# Side-chain replacements in an antibody Fv against a bacterial protein

The target was a bacterial polymerase nucleotidyl transferase domain-containing protein.

Target sequence: MKIPQEKLSQLCQHWHIHKLSLFGSVLRDDFTADSDIDLLVEFELGFTPSFFKLHQIQEELSQLFDGRTIDLVTIKSLNHHIRERVLATAEVCYVAER

Starting Fv, numbered sequentially along each chain: VH: QVQLQESGPGLVKPSETLSLTCTVSGFSDTDYLYHWVRQAPGKGLEWLGVIEVLGGAEYNTPFTSRLTISVDTSKNQFSLKLSSVTAADTAVYYCARNDLAGNMHWGQGTLVTVSS VL: EIVLTQSPDFQSVTPKEKVTITCRASQSVSSRLHWYQQKPDQSPKLLIKHATTLVSGIPSRFSGSGSGTDFTLTINSLEAEDAATYYCQQFQDLPSTFGQGTKLEIK

Predicted structure:
Amino acid sequence: MKIPQEKLSQLCQHWHIHKLSLFGSVLRDDFTADSDIDLLVEFELGFTPSFFKLHQIQEELSQLFDGRTIDLVTIKSLNHHIRERVLATAEVCYVAER
Amino acid sequence: QVQLQESGPGLVKPSETLSLTCTVSGFSDTDYLYHWVRQAPGKGLEWLGVIEVLGGAEYNTPFTSRLTISVDTSKNQFSLKLSSVTAADTAVYYCARNDLAGNMHWGQGTLVTVSS
Amino acid sequence: EIVLTQSPDFQSVTPKEKVTITCRASQSVSSRLHWYQQKPDQSPKLLIKHATTLVSGIPSRFSGSGSGTDFTLTINSLEAEDAATYYCQQFQDLPSTFGQGTKLEIK
Repeated sequence: MKIPQEKLSQLCQHWHIHKLSLFGSVLRDDFTADSDIDLLVEFELGFTPSFFKLHQIQEELSQLFDGRTIDLVTIKSLNHHIRERVLATAEVCYVAER
Repeated sequence: QVQLQESGPGLVKPSETLSLTCTVSGFSDTDYLYHWVRQAPGKGLEWLGVIEVLGGAEYNTPFTSRLTISVDTSKNQFSLKLSSVTAADTAVYYCARNDLAGNMHWGQGTLVTVSS
Repeated sequence: EIVLTQSPDFQSVTPKEKVTITCRASQSVSSRLHWYQQKPDQSPKLLIKHATTLVSGIPSRFSGSGSGTDFTLTINSLEAEDAATYYCQQFQDLPSTFGQGTKLEIK
């Protein structure tokens, strides 16, 4: 699975994403062809997407990940018991310049 | 495999409320978008509104005062209520589900006739 | 509200011909446009999602192109079963809107 980095950057700039990171099974050896892709998203200050916009972002990311289902998660929605571990092990795939 | 089925009265009197239910089999989660779309006989498709179970509903502009879309997760159903109907509301009404990959699954549709 | 205008409204076509249907948006919808086929007395069937992506199970004679405001659905060798009405739909903004439809009939 290859991620077109140019298209990923364009998508993130359009949606005002500050940082996007992989986490969960995609980083482990138990990852399968049927596994969801877990992505941790941080939006730019002042941007709070509606449920419709969030669904659109997930659909667009799915296209970049060969049609796989994307589980898009914000830091705030992470279970606080695992939040520190996720943040420490997540692999950044996009960060906005500045 | 997801299946959607619209149900409700096929005949509604003018000025009354049109009420429909969409039953979703294989329904398991809250992340999908659920739409209502209608089609007057011999006419094109008209989007009415959308609901995400935890995120609320959005309606097409001409319908904001008359249309309510709601969900009952205990029954795997979402509903449409359109008040103060006229003959112009006669149409086939479809429910549809939009998954996270952008696929769209439609019910078979149900004809609602507004007539005295 | 984004208006989608399809062309032509109607076309009578011969099997095996190439058919082109256009959809023009009143403002940019990026690639957030879908194409549907609807046969008489049936619900719409998604053919192309996100302007260019062929939906699984749809014959490869169907293709989509375009971005921004100008979009095209192409049927590269028309089959008799392709007689139907075709709609474009945008999901760039709410309210979501459909084109007025293009009816294809077999000569």

All structures and binding effects described here were predicted by computation, and none was measured experimentally.

## Step 1: VH G102A

The replacement VH G102A, in CDR-H3, scored below the starting design, which remained the parent. Alanine added a methyl group and restricted the backbone, but neither Fv could be placed reliably on the target, so no contact explained the difference.

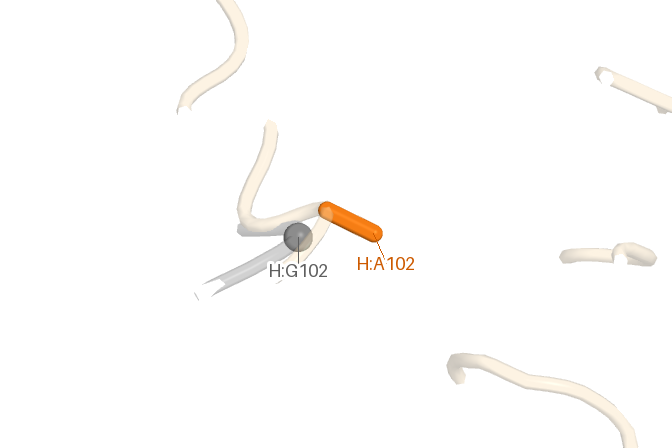
VH G102A, with the parent overlaid on the variant's pose, the old side chain gray and the new one orange; target residues, blue in close-ups, were too distant to draw. Dashes in these pictures mark polar contacts in a single prediction; the description keeps to bonds found in a majority of the models.

## Step 2: VH D99Y/A101L

VH D99Y/A101L was predicted to destabilize the complex. The pair removed a negative charge from CDR-H3 and added aromatic and aliphatic bulk. The binding mode was uncertain before and after, and the loss could not be assigned to either replacement.

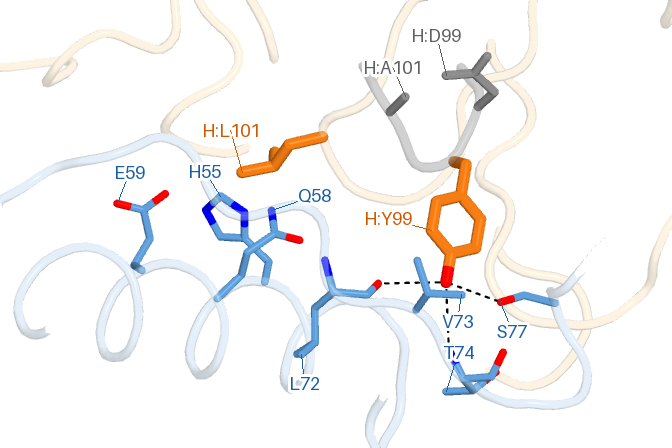
VH D99Y/A101L near target H55, Q58, E59, L72, V73, T74 and S77, with the parent overlaid on the variant's pose.

## Step 3: VL Q92T

With VL Q92T in CDR-L3, the Fv scored below the parent. A flexible amide gave way to a shorter, branched side chain, but without a dependable model of either complex the cause stayed unknown.

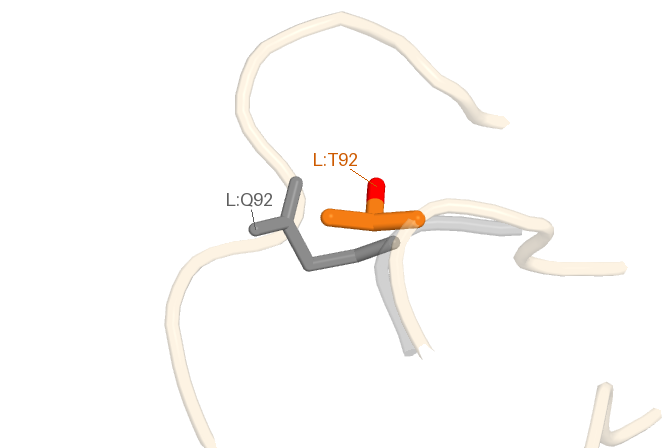
VL Q92T, with the parent overlaid on the variant's pose and no target residue near enough to draw.

## Step 4: VH N98Y/A101N

The CDR-H3 pair VH N98Y/A101N was predicted to destabilize the complex and was dropped. Adding an aromatic ring at one position and an amide at the other left the Fv's orientation unresolved, with no trustworthy contacts to interpret.

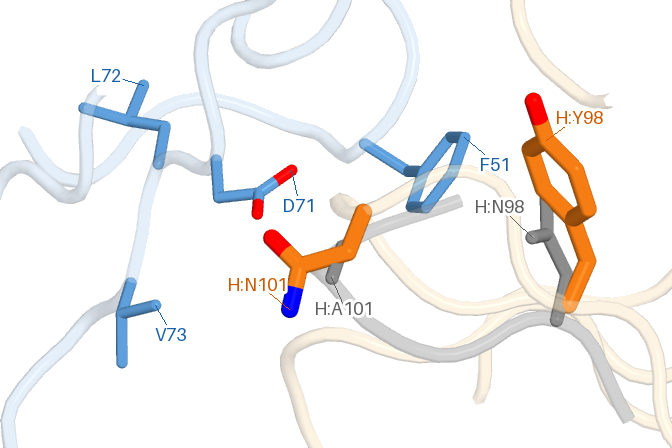
VH N98Y/A101N near target F51, D71, L72 and V73, with the parent overlaid on the variant's pose.

## Step 5: VL L94Y

VL L94Y scored below the parent, which was still the starting design. Tyrosine put a larger, more polar side chain in place of a CDR-L3 leucine. The docking remained too uncertain to show why this was unfavorable.

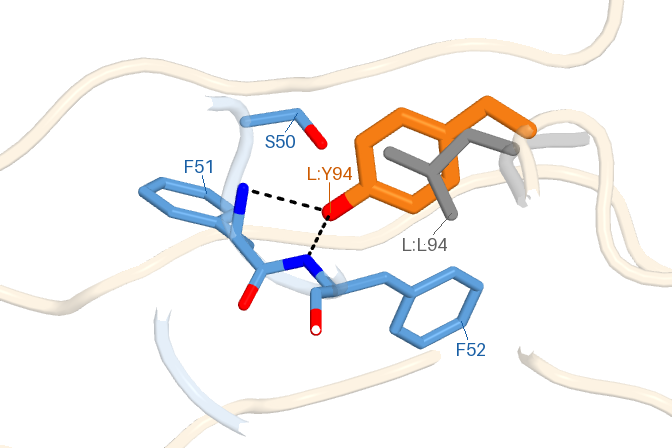
VL L94Y near target S50, F51 and F52, with the parent overlaid on the variant's pose.

## Step 6: VH G56N

VH G56N, in CDR-H2, was predicted to stabilize the complex greatly, and the variant became the parent. With glycine, the Fv had no well-defined position on the target. With asparagine it had one, in which VH N56 lay against target F51, a helical residue.

The flat amide of asparagine offered a surface for the phenyl ring that glycine lacked. Replacing glycine may also have narrowed the range of shapes open to the loop. Either effect could have helped to settle the binding mode.

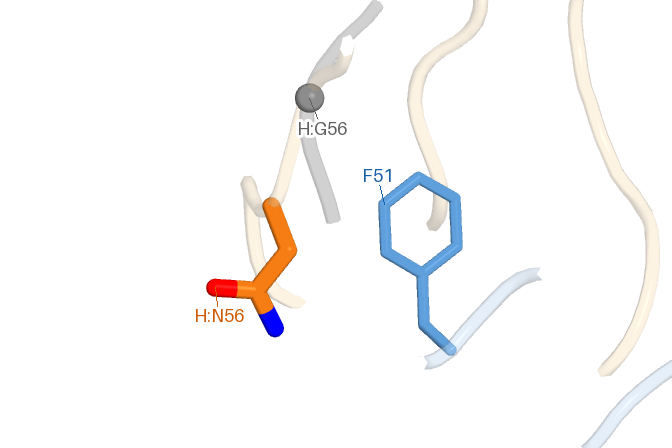
VH G56N beside target F51.

## Step 7: VH L33I and VL L94M

The variant combining VH L33I with VL L94M scored far below the new parent. VH L33, in CDR-H1, had nestled against target F51, F52 and H55, while VL L94 had covered target F52. After the replacements, the Fv could no longer be docked with confidence.

Both new side chains were hydrophobic, which suggested that shape mattered at this aromatic patch. Isoleucine moved the branch closer to the backbone, and methionine was unbranched and more flexible. Their separate effects were not established.

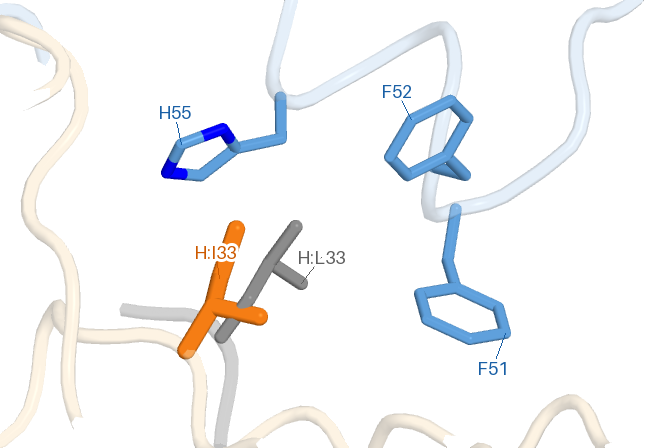
VH L33I with target F51, F52 and H55, the variant overlaid on the parent's pose.

## Step 8: VL L94P

VL L94P was predicted to destabilize the complex severely. Leucine had rested on target F52, whereas the proline variant had no reliable binding mode. Proline probably offered too little reach and may have distorted CDR-L3. Together with the tyrosine and methionine variants, this result was consistent with a preference for the size and shape of leucine.

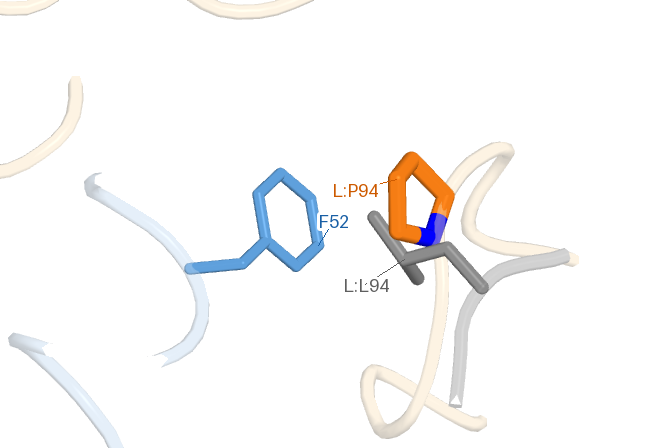
VL L94P beside target F52.

## Step 9: VH D31H/N98R

VH D31H/N98R scored about level with the parent and was not carried forward. In CDR-H1, VH D31 had held its negative charge close to that of target D71. Histidine removed this pairing but only grazed target H55. In CDR-H3, VH R98 kept the contact that asparagine had made with target H55 and added a salt bridge to target E59.

These apparently favorable changes did not explain the flat result. The cost of desolvating and ordering the larger side chains may have offset them, or one replacement may have cancelled the other.

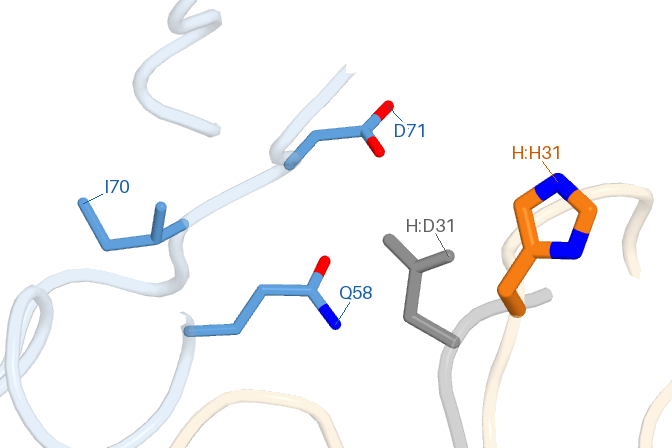
VH D31H with target Q58, I70 and D71.

## Step 10: VH D31N

The single replacement VH D31N scored above the parent and was retained. Aspartate had faced the like charge of target D71, whereas asparagine packed against target Q58 and formed a hydrogen bond with it.

The amide preserved nearly the same size while removing the charge and supplying a hydrogen-bond donor. The histidine variant had also lost this charge without an overall gain, so the fit to target Q58 plausibly contributed, although the accompanying VH N98R blurred that comparison.

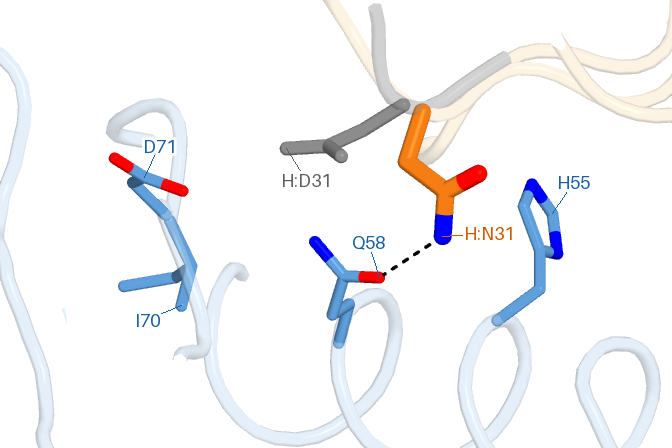
VH D31N among target H55, Q58, I70 and D71.

## Step 11: VL S96V

VL S96V left the predicted stability essentially unchanged, and serine was kept. Neither side chain made a persistent contact with the target from this CDR-L3 position, which probably explained why a polar and a hydrophobic residue served equally well.

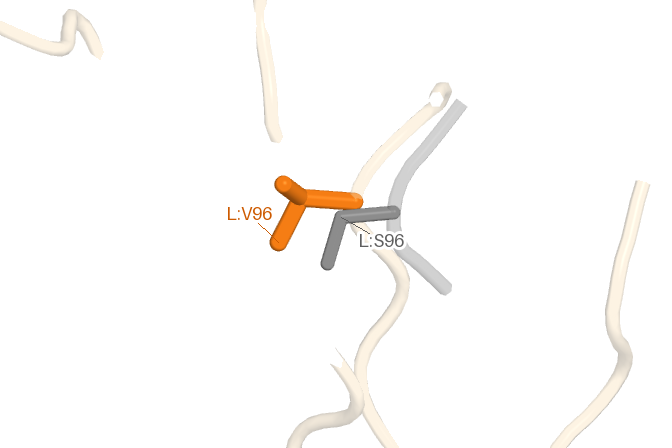
VL S96V, with no target residue close enough to show.

## Step 12: VH E58V/L100I

Together, VH E58V/L100I were predicted to destabilize the complex. In CDR-H2, valine touched target F51 as glutamate had. In CDR-H3, VH L100 had lain against target H55 and Q58, whereas isoleucine kept Q58 but exchanged H55 for target T69 and I70. The backbone hydrogen bond from VH G102 to target E59 also disappeared.

The pattern suggested that CDR-H3 had shifted along the target, disturbing even an unaltered residue. This step alone could not divide the loss between the replacements.

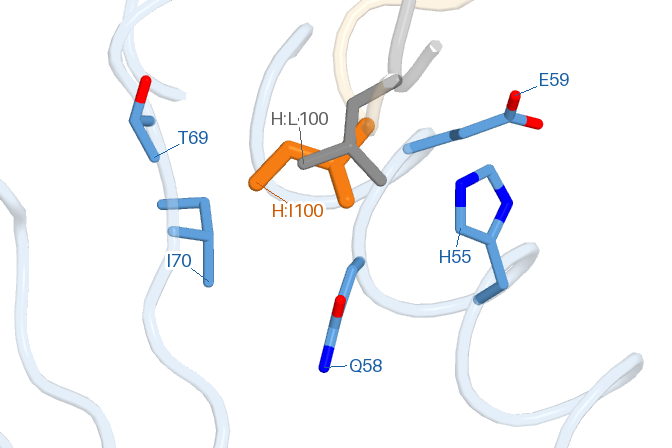
VH L100I with target H55, Q58, E59, T69 and I70.

## Step 13: VL F91T

An Fv carrying VL F91T scored on a par with the parent, which stayed in place. The CDR-L3 phenylalanine had packed against target F52 and made a backbone hydrogen bond to target Q56. Threonine gave up the packing but preserved the bond. The ring therefore seemed dispensable, perhaps because VH L33 and VL L94 also covered target F52.

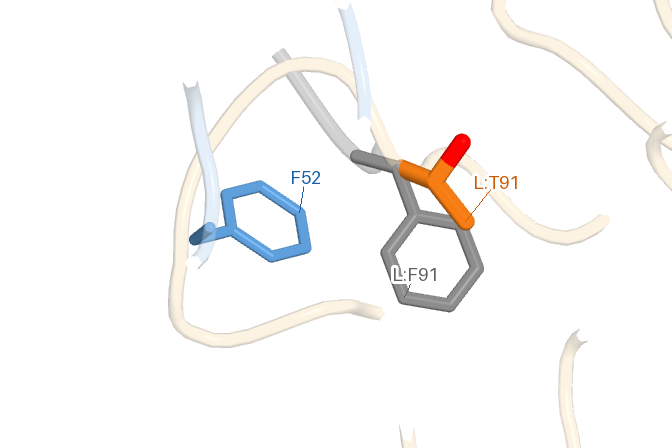
VL F91T beside target F52.

## Step 14: VH E52Y

VH E52Y, in CDR-H2, scored far below the parent. Tyrosine contacted target F51, as glutamate had, but VH E58 lost its own contact with that ring. The bulky replacement probably crowded a site where several CDR-H2 side chains shared the same phenylalanine, so pairing one aromatic ring with another brought no net benefit.

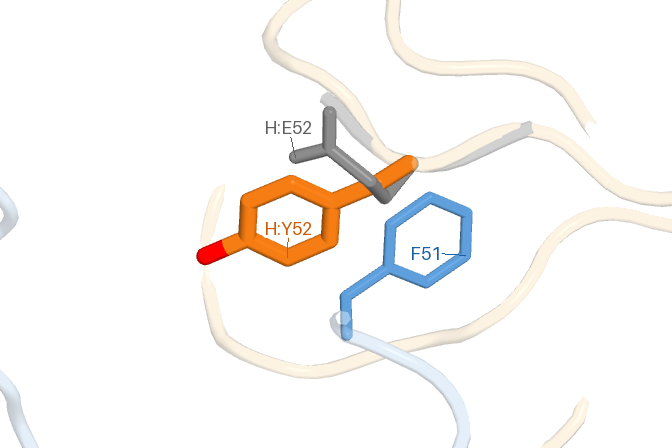
VH E52Y beside target F51, with the parent overlaid on the variant's pose.

## Step 15: VH E58V

On its own, VH E58V was predicted to destabilize the complex, so glutamate stayed. Both residues touched target F51, and the contacts did not account for the loss. The flexible methylene groups of glutamate may have fitted the ring better than the short branch of valine. This replacement could thus have explained at least part of step 12, leaving the effect of VH L100I uncertain.

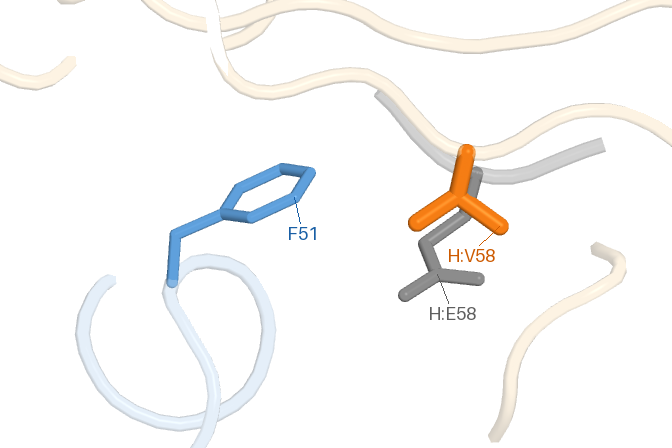
VH E58V beside target F51.

## Step 16: VH N98Q

VH N98Q made no appreciable difference to predicted stability and was not adopted. In this parent, asparagine only brushed target H55, and the longer glutamine packed against it more fully. As with the arginine variant of step 9, extra contact from this CDR-H3 position came without an overall gain.

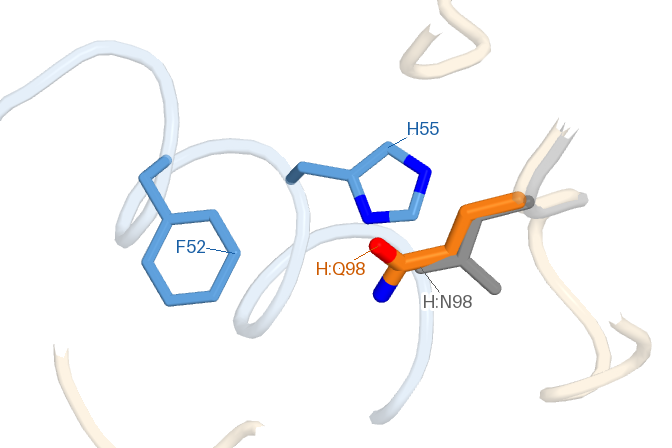
VH N98Q with target F52 and H55.

## Step 17: VH E52N and VL F91T

The combination of VH E52N and VL F91T was predicted to stabilize the complex, and both were kept. VH N52 maintained the contact that glutamate had made with target F51. VL T91 again lost the packing against target F52 while keeping the backbone hydrogen bond to target Q56.

Because VL F91T alone had been neutral in the same parent, the gain probably came from VH E52N, although the two may have cooperated. A compact, uncharged amide plausibly suited the space beside target F51 better than charged glutamate or bulky tyrosine.

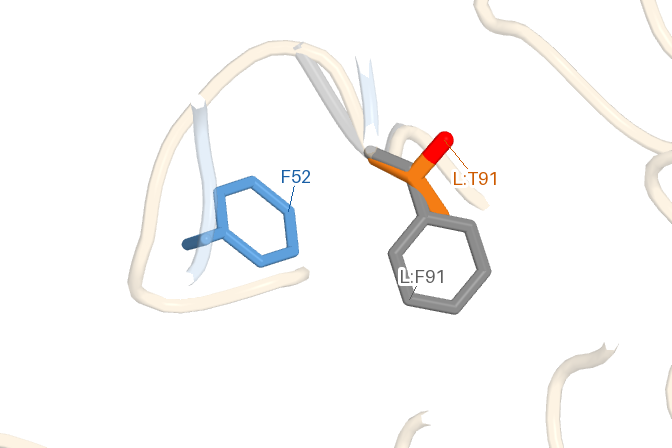
VL F91T, in the double variant, beside target F52.

## The resulting design

The best design carried VH D31N/E52N/G56N and VL F91T. It scored far above the starting design, and its interface was predicted with confidence.

Final Fv: VH: QVQLQESGPGLVKPSETLSLTCTVSGFSDTNYLYHWVRQAPGKGLEWLGVINVLGNAEYNTPFTSRLTISVDTSKNQFSLKLSSVTAADTAVYYCARNDLAGNMHWGQGTLVTVSS VL: EIVLTQSPDFQSVTPKEKVTITCRASQSVSSRLHWYQQKPDQSPKLLIKHATTLVSGIPSRFSGSGSGTDFTLTINSLEAEDAATYYCQQTQDLPSTFGQGTKLEIK

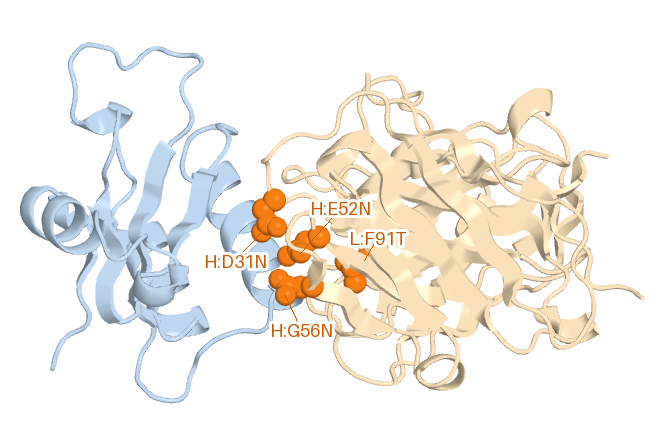
The final complex, with the target pale blue, the Fv pale orange and the side chains that differed from the start as orange spheres.

## What the predictions favored

The modelled interface centered on a helical face of the target, with the aromatic pair F51 and F52 at one end. VH L33, V50, N52, N56 and E58 gathered around target F51, while VH L33 and VL L94 covered target F52. The predictions favored compact amides at VH 52 and 56, glutamate over valine at VH 58, and leucine at VL 94. Leucine also appeared the safer choice at VH 33, though it was never replaced alone.

The rest of the face took mostly polar partners. A neutral amide at VH 31 bonded to target Q58 without opposing the charge of target D71. VL R32 formed salt bridges with target E59 and E60, VL D93 paired with target K53, and VL H50 hydrogen-bonded to target E59, although these VL positions were not varied. VH L100 lay against target H55 and Q58. Backbone hydrogen bonds linked VH D99 to target H55, VH G102 to target E59, VL T91 to target Q56, and VL Q92 to target K53 and Q56.

There was some latitude at VL 91, VL 96 and, for glutamine, VH 98. The predictions argued against a negative charge at VH 31, a large ring at VH 52, glycine at VH 56, and tyrosine or proline at VL 94. Overall, they favored a close fit around the target's phenylalanines over added bulk, supported by complementary polar groups along the helix.